User: What is the target, and where does the binder sit?

Advisor: It is a VapC family toxin from a type II toxin-antitoxin system of Sphingomonadales. The site is mostly helical, with leucines, methionines and valines among polar and loop residues.

User: The target sequence is: MSRVFDASAVLALLNNEKGAGKAASLIAGSSLSAVKAIEVQQKLIDVGMEAVAAETMLASLGLHITPFDAQQASIAASLRPIARQHRLSLADCACIALSRALQLPALSGDQAWKQISKEAGFTFDNVRR

The starting design, a 63-residue minibinder, is: SYRVLIRSLIRYAEEGHPFLTPETIEFLIRRLEKIVEGDEELEEMVRELERKTEERKEIEARQ

This is the structural model for those sequences.
């Protein structure tokens, strides 16, 4: 039941938000784009964690942090019309590219991804439902 | 390092943290117990973290 985690799904677990239980049940053995790992660690630092502690905390969750490569770059680049129209960040495109490359659902709390998932070619899984 | 992480979590449990709740720290403790297995010093630090987290939960339940 592996997923590709968006940063919002990781943070829902860590902040005990709605969906934390679902995220906890799925996180071990799932994947996180290295680009999204930046976003998660920066949020932890913003709330007062030392950088080494934030890195170590993320590593403790059991995610595969997947390097960003040329195949993923090509997929992410192909999303440009959708990203422009829906204001997807580069990190969002990296997450969706990994979801497509692995053919695994993207787990996210961002409801806007539901609207674009068919056009962008990935399966959206709502962490809050 | 896990030493730095566990020390930080102990401090958060002692002081309270608006983001890293006792429930979140309890989830981390279960993973940390497996990760630190075999390292007596880190195992003791995880036990201290567990005690501090339980104390924090009791404080918050009274509020």
């Amino acid at each position: 039941m592996s997923r590709v985690f968006d940063a919002s799904a990781v943070l829902a677990l860590l902040n005990n938000e709605k969906g934390a239980g679902k995220a906890a049940s799925l996180i071990a053995g799932s994947s996180l784009s290295a680009v999204k790992a930046i976003e998660v660690q920066q949020k932890l630092i913003d709330v007062g964690m030392e950088a080494v502690a934030a890195e170590t905390m993320l590593a403790s969750l059991g995610l595969h942090i997947t390097p960003f490569d040329a195949q993923q770059a090509s997929i992410a680049a192909s999303l440009r019309p959708i990203a422009r129209q829906h204001r997807l960040s580069l990190a969002d495109c990296a997450c969706i590219a990994l979801s497509r490359a692995l053919q695994l659902p993207a787990l996210s709390g961002d409801q806007a991804w539901k609207q674009i998932s068919k056009e962008a070619g990935f399966t959206f899984d709502n962490v809050r439902r | 390092s896990y030493r730095v992480l566990i020390r930080s979590l102990i401090r958060y449990a002692e002081e309270g943290h608006p983001f890293l709740t006792p429930e979140t720290i309890e989830f981390l403790i279960r993973r940390l117990e497996k990760i630190v297995e075999g390292d007596e010093e880190l195992e003791e630090m995880v036990r201290e973290l567990e005690r501090k987290t339980e104390e924090r939960k009791e404080i918050e339940a009274r509020q």

How are edits judged?

Advisor: Each round is compared with the parent, the best design so far. All structures and outcomes here are computed, not measured.

User: If we changed the binder's valine 4 to arginine and phenylalanine 19 to tyrosine, would binding suffer?

Advisor: Yes, predicted binding suffers. Phe19, in the loop between the binder's first two helices, nestles against target Leu14, Asn15, Leu44 and Val47; tyrosine keeps only Val47. Its hydroxyl may suit this largely nonpolar patch poorly, though binder position 4 also loses its faint contacts, so the blame cannot be separated.

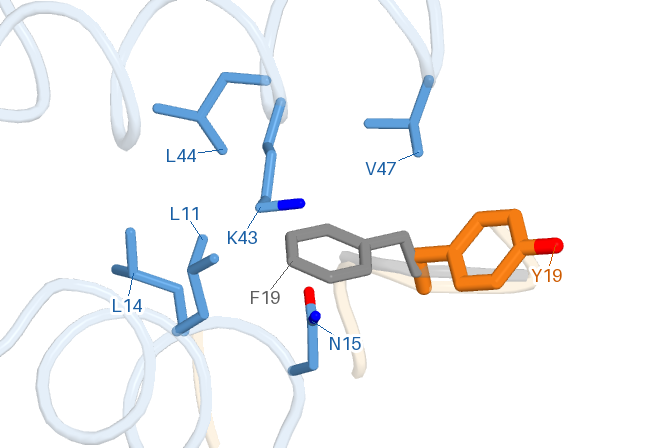
Phenylalanine 19 to tyrosine, old side chain gray and new orange, with target residues including Leu14, Leu44 and Val47 in blue. In every panel, a dashed line is a polar contact in that particular model; the description keeps to bonds found in a majority of the models.

User: Is arginine 31 to lysine likely to make the binder stickier?

Advisor: No, predicted binding is about unchanged, and the parent stays. In helix 2, binder Arg31 lies against target Leu61 and hydrogen-bonds to its backbone. The shorter lysine only grazes that area, and binder Leu20 loses target Met49, apparently at little cost.

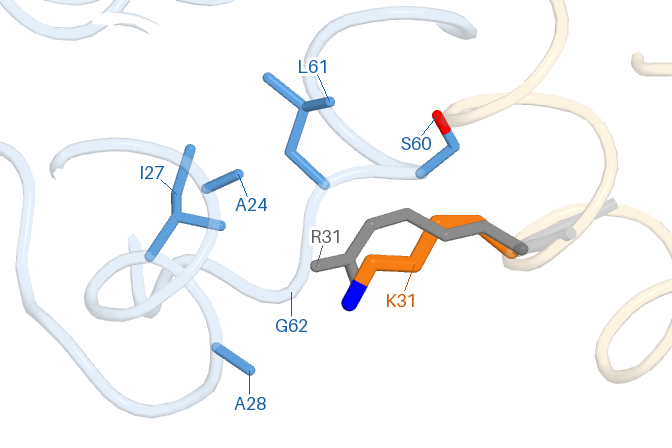
Arginine 31 to lysine, near target Ala28, Ser60 and Leu61.

User: With phenylalanine 19 to threonine and arginine 31 to phenylalanine, should we expect improvement?

Advisor: No, expect a steep decline. No reliable bound arrangement emerges, so the new contacts are unknown. Threonine is plausibly too small to replace a ring spanning target Leu14 and Leu44, while phenylalanine cannot reproduce arginine's hydrogen bond.

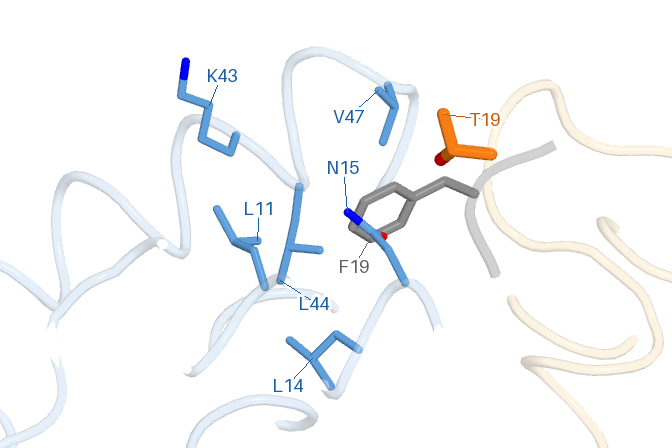
Phenylalanine 19 to threonine, near target Leu14, Leu44 and Val47.

User: Would serine 1 to asparagine and valine 4 to glutamine loosen the binder's grip?

Advisor: No, its modelled grip stays about the same, and neither edit is kept. Binder residue 1 gives up a backbone hydrogen bond to target Thr56, while Gln4 in helix 1 bonds to target Glu50 and rests on Val52. Loss and gain may cancel.

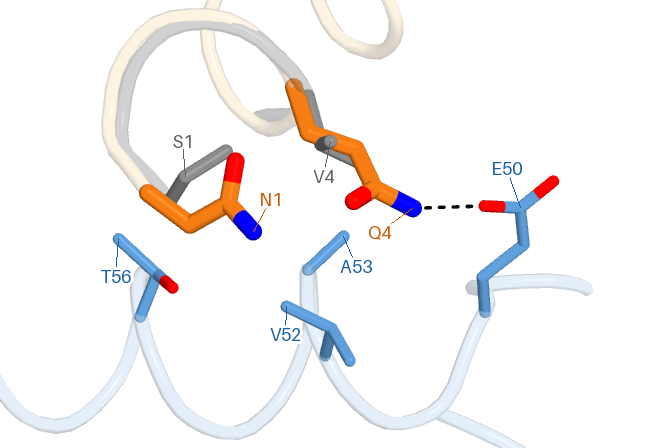
Serine 1 to asparagine and valine 4 to glutamine, near target Glu50, Val52 and Thr56.

User: Would binding suffer with phenylalanine 19 to valine and arginine 31 to leucine?

Advisor: Yes, it is predicted to suffer badly, and the binder cannot be placed with confidence. Valine is nonpolar but lacks the ring's reach, suggesting that greasiness alone is insufficient at binder position 19. Leucine at 31 could also be responsible.

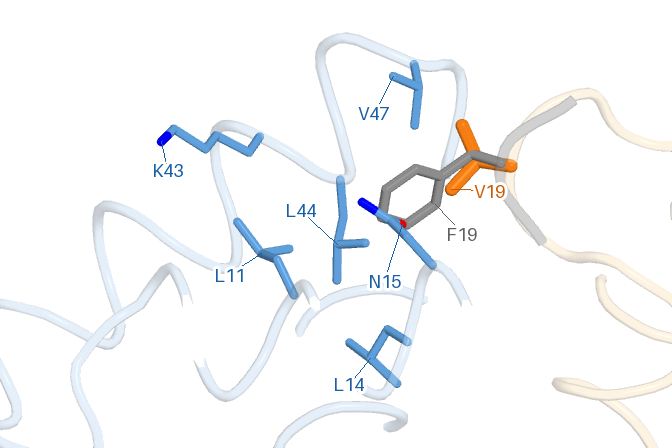
Phenylalanine 19 to valine, near target Leu14, Leu44 and Val47.

User: Are leucine 9 to isoleucine and arginine 11 to glycine likely to make it stickier?

Advisor: No, computed binding is much the same, so the parent stands. In helix 1, Ile9 meets target Met57 more fully than leucine does, while Gly11 drops a marginal contact with target Glu50. Binder Leu20 also loses target Met49, perhaps offsetting the gain.

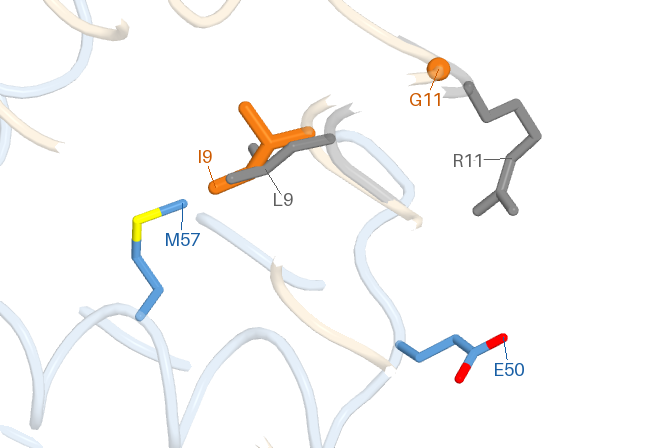
Leucine 9 to isoleucine and arginine 11 to glycine, near target Glu50 and Met57.

User: If we introduced leucine 20 to phenylalanine and leucine 28 to isoleucine, should the binder improve?

Advisor: Yes, improvement is expected, and this becomes the parent. In the binder's loop, Leu20 covers target Met49 and Met57; the larger Phe20 also reaches Leu44 and Val47. Binder Ile28 in helix 2 keeps leucine's contact with target Met57, and binder Tyr12 gains a hydrogen bond to the target's Gly48 backbone. Wider nonpolar coverage by the ring is the likeliest explanation, though neither edit is tested alone.

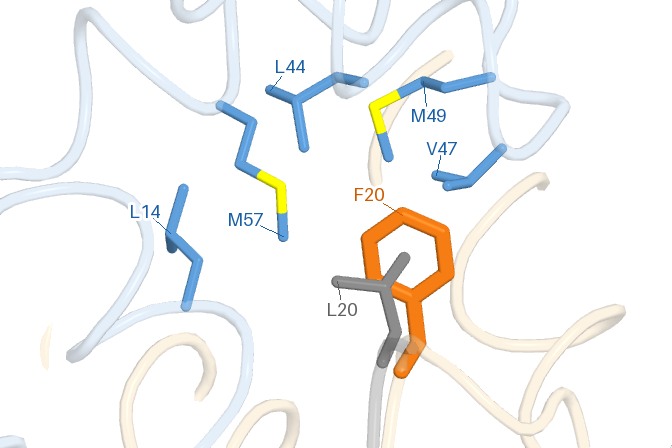
Leucine 20 to phenylalanine, near target Leu44, Val47, Met49 and Met57.

User: Would a variant with valine 4 to methionine and arginine 31 to tyrosine lose grip?

Advisor: Yes, its predicted grip loosens sharply, leaving no trustworthy complex. The parent's Val4 hardly meets the target, whereas its Arg31 now bonds to the backbones of target Ser60 and Leu61. A rigid ring may fit poorly there, but no new contacts are available to confirm that.

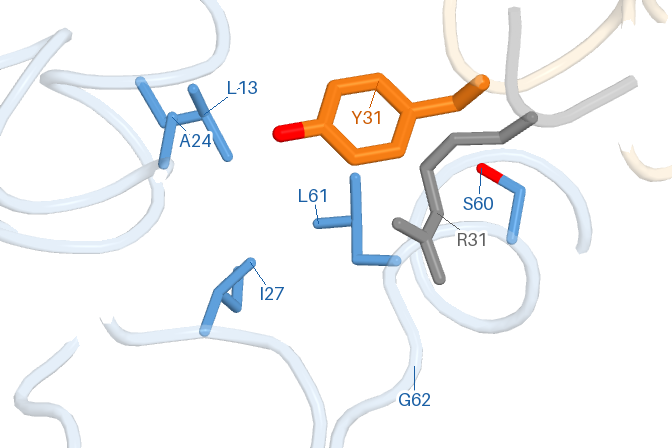
Arginine 31 to tyrosine, near target Ser60, Leu61 and Gly62.

User: If we changed leucine 5 to valine and leucine 9 to tryptophan, would binding suffer?

Advisor: Yes, heavily in the prediction, with the binder's placement uncertain. In the parent's first helix, Leu5 lies on target Thr56 and Met57, and Leu9 skims that same methionine. Valine may leave a gap, tryptophan may crowd the surface, or both.

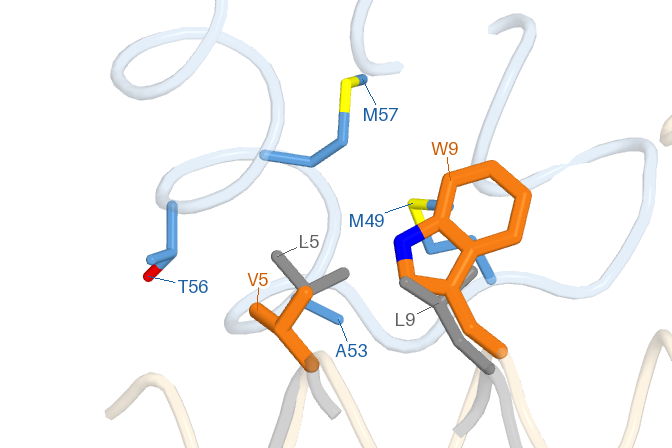
Leucine 5 to valine and leucine 9 to tryptophan, near target Thr56 and Met57.

User: Are leucine 5 to tryptophan and arginine 31 to glutamine likely to make it stickier?

Advisor: No, it is predicted to be far less sticky, with no dependable binding geometry. Tryptophan may be too bulky for leucine's place against target Thr56 and Met57. Glutamine also removes arginine's charge and reach, so the cause remains open.

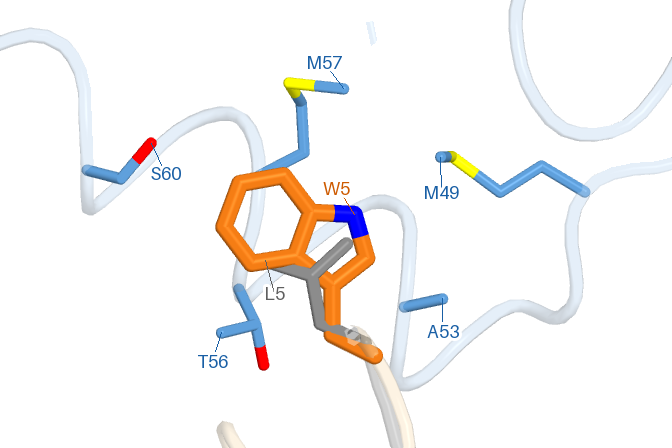
Leucine 5 to tryptophan, near target Ala53, Thr56 and Met57.

User: Should we expect improvement from glutamate 23 to asparagine and arginine 31 to proline?

Advisor: No, expect a large decline. Binder position 23 only brushes target Asn16 either way, but Pro31 loses both hydrogen bonds and the packing against target Leu61. Proline also lacks a backbone NH and may distort helix 2. A new contact between binder Phe27 and target Asn16 does not compensate.

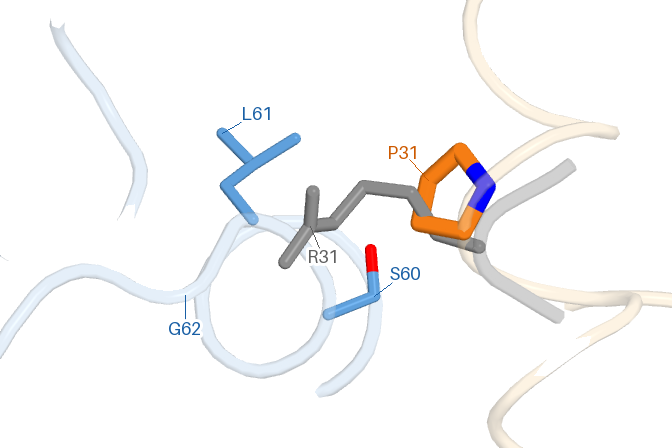
Arginine 31 to proline, near target Ser60, Leu61 and Gly62.

User: Would the threonine 24 to valine variant lose grip?

Advisor: Yes, its computed grip loosens greatly. Binder Thr24, early in helix 2, touches target Leu14 and hydrogen-bonds to its backbone. Valine, similar in shape, keeps the touch without the bond, and binder His17 stops packing against target Val47. The hydroxyl appears important, whether for that bond or for shaping the adjoining loop.

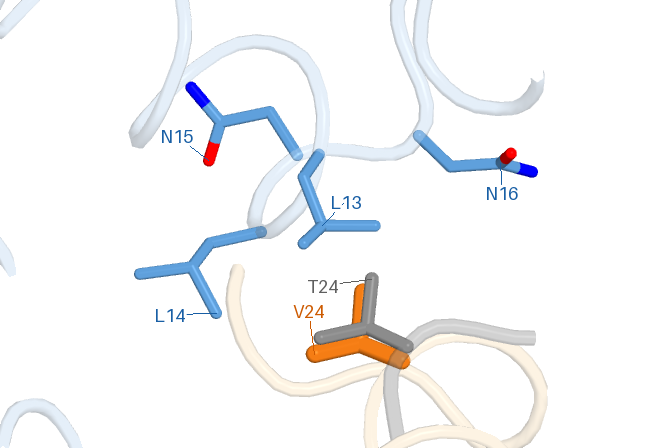
Threonine 24 to valine, near target Leu13, Leu14 and Asn16.

User: Would binding suffer with leucine 9 to isoleucine and phenylalanine 20 to glutamate?

Advisor: Yes, predicted binding falls a long way. Binder Glu20 loses target Leu44 and Val47 and scarcely reaches the two methionines. Binder Arg31 also stops packing against target Leu61, although binder Thr24 gains a bond to the target's Leu13 backbone. Binder Ile9, again on target Met57, is tolerated in an earlier round, so a charge on this oily patch is the probable cause.

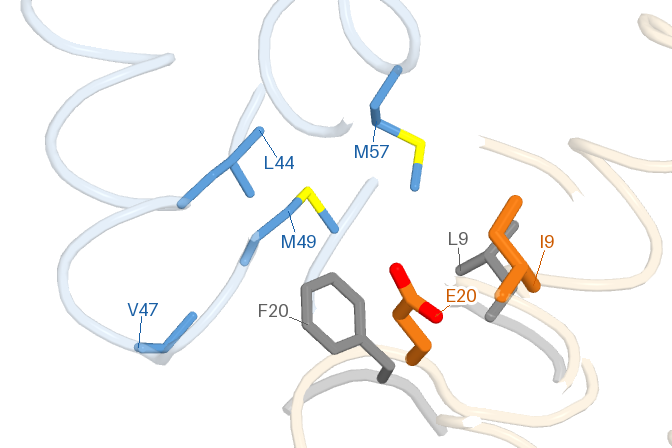
Phenylalanine 20 to glutamate and leucine 9 to isoleucine, near target Leu44, Met49 and Met57.

User: Are phenylalanine 27 to tyrosine and arginine 31 to asparagine likely to make it stickier?

Advisor: No, expect about the same binding, and the parent remains. In helix 2, Tyr27 keeps target Leu13 but loses Ala24. Binder Asn31 retains the bond to target Ser60 while letting go of Leu61, which suggests arginine itself is not essential.

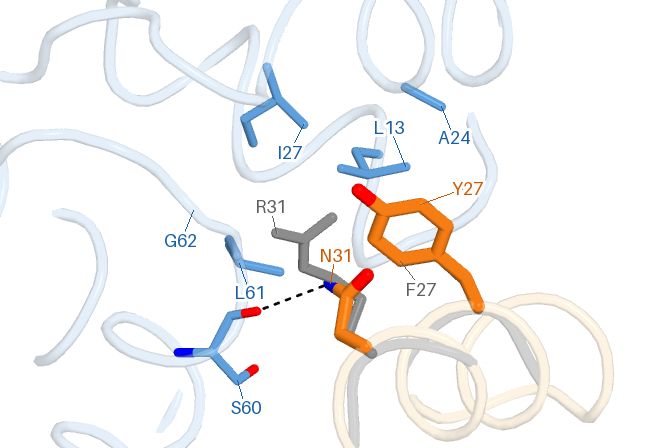
Phenylalanine 27 to tyrosine and arginine 31 to asparagine, near target Leu13, Ala24 and Ser60.

User: If we introduced tyrosine 12 to phenylalanine, should the binder improve?

Advisor: Yes, improvement is expected, and the edit joins the parent. Without its hydroxyl, this helix 1 residue forfeits the hydrogen bond to target Gly48, but its ring now lies against Gly48 as well as Met49. A hydroxyl must shed water to bond at an interface, so close packing may be the better bargain here.

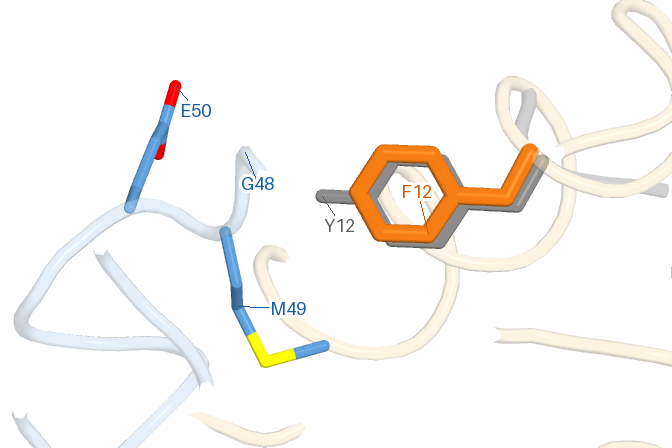
Tyrosine 12 to phenylalanine, near target Gly48, Met49 and Glu50.

User: With valine 4 to alanine and phenylalanine 27 to tryptophan, would it lose grip?

Advisor: No, its predicted grip tightens, and both edits carry forward. Binder Trp27 keeps target Leu13 and Ala24 and adds Ile27 and Leu61, while binder position 4 stays peripheral. The broader ring probably helps, though it is not isolated.

Other contacts shift. Target Val47 passes from binder Phe20 to Phe12, and Phe20 picks up target Leu14. Binder Arg31 stops packing against target Ser60, and binder Thr24 loses its bond to target Leu14, so that bond alone may not explain threonine's value.

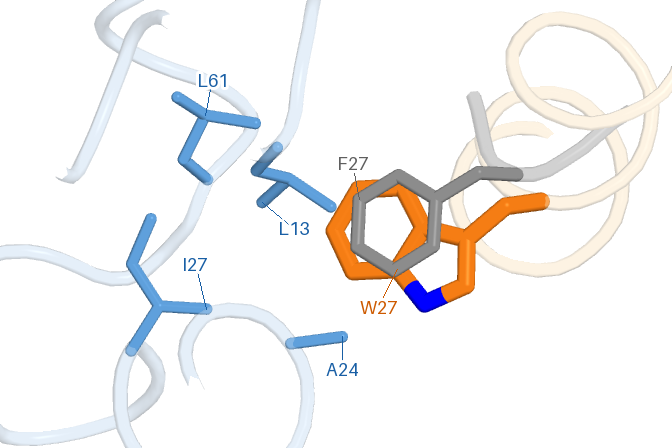
Phenylalanine 27 to tryptophan, near target Leu13, Ala24, Ile27 and Leu61.

User: If we changed threonine 21 to asparagine and glutamate 23 to proline, would binding suffer?

Advisor: Yes, modelled binding suffers severely. In this parent, loop residue Thr21 rests against target Asn16 and Glu23 hydrogen-bonds to it; the replacements all but abandon it. Binder Phe12, Phe19 and Phe20 also lose target Val47, Lys43 and Leu14 respectively, although binder Thr24 regains its bond. This junction may help position the rings.

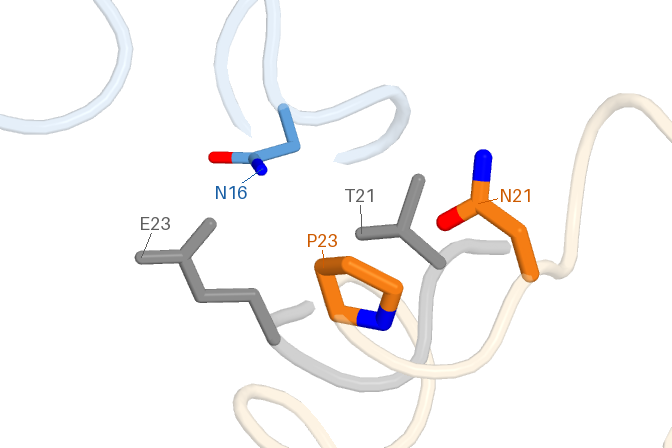
Threonine 21 to asparagine and glutamate 23 to proline, near target Asn16.

User: Are tyrosine 2 to histidine and phenylalanine 19 to tryptophan likely to make it stickier?

Advisor: No, the prediction is far less sticky. His2 in helix 1 keeps target Thr56, and binder Trp19 even adds target Leu11 and a hydrogen bond to Asn15, while binder Thr24 regains its bond. However, binder Phe20 loses target Leu14 and Met57, and binder Phe12 loses target Val47. The bigger ring may displace its neighbours, though histidine could contribute.

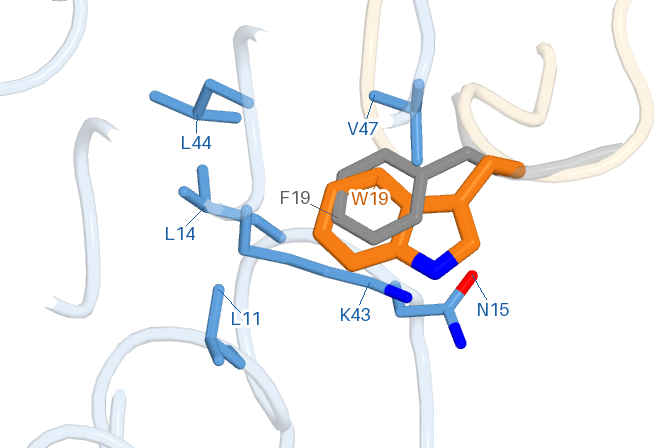
Phenylalanine 19 to tryptophan, near target Leu11, Asn15 and Leu44.

User: Which design is best overall?

Advisor: The one combining valine 4 to alanine, tyrosine 12 to phenylalanine, leucine 20 to phenylalanine, phenylalanine 27 to tryptophan and leucine 28 to isoleucine. It is predicted to be far better than the start, with a confidently modelled interface.

Its sequence is: SYRALIRSLIRFAEEGHPFFTPETIEWIIRRLEKIVEGDEELEEMVRELERKTEERKEIEARQ

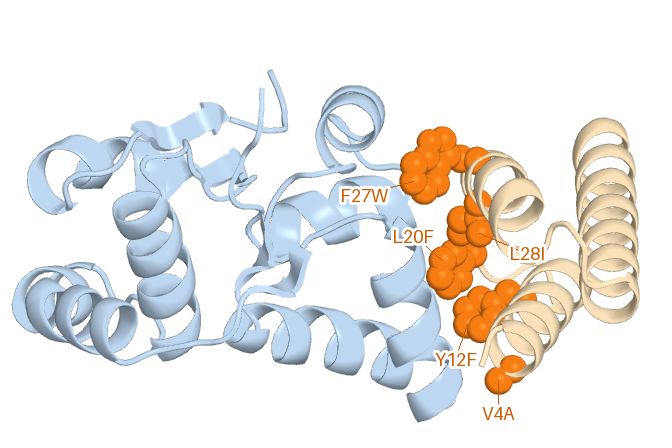
The final complex, target pale blue and binder pale orange, with side chains that differ from the start as orange spheres.

User: What does this target want from a binder?

Advisor: The predictions favor fitted aromatic rings on its nonpolar surface. Binder Phe19 and Phe20 share target Leu14 and Leu44, with Phe20 extending to Met49 and Met57. Binder Phe12 covers target Val47 through Met49, and binder Trp27 bridges target Leu13 and Leu61. The binder's aliphatic Leu5 and Ile28 flank target Met57.

Around that core, they favor keeping binder Thr21 and Glu23 beside target Asn16, threonine at 24, and a hydrogen-bond donor at 31, where arginine, lysine and asparagine fare similarly.

They disfavor valine at binder position 24. On the less certain evidence of paired edits, they also disfavor replacing Phe19, resizing Leu5, tryptophan at 9, negative charge at 20, proline in helix 2, and aromatic or greasy residues at 31. Extra bulk appears to pay only where the neighbouring rings stay well seated.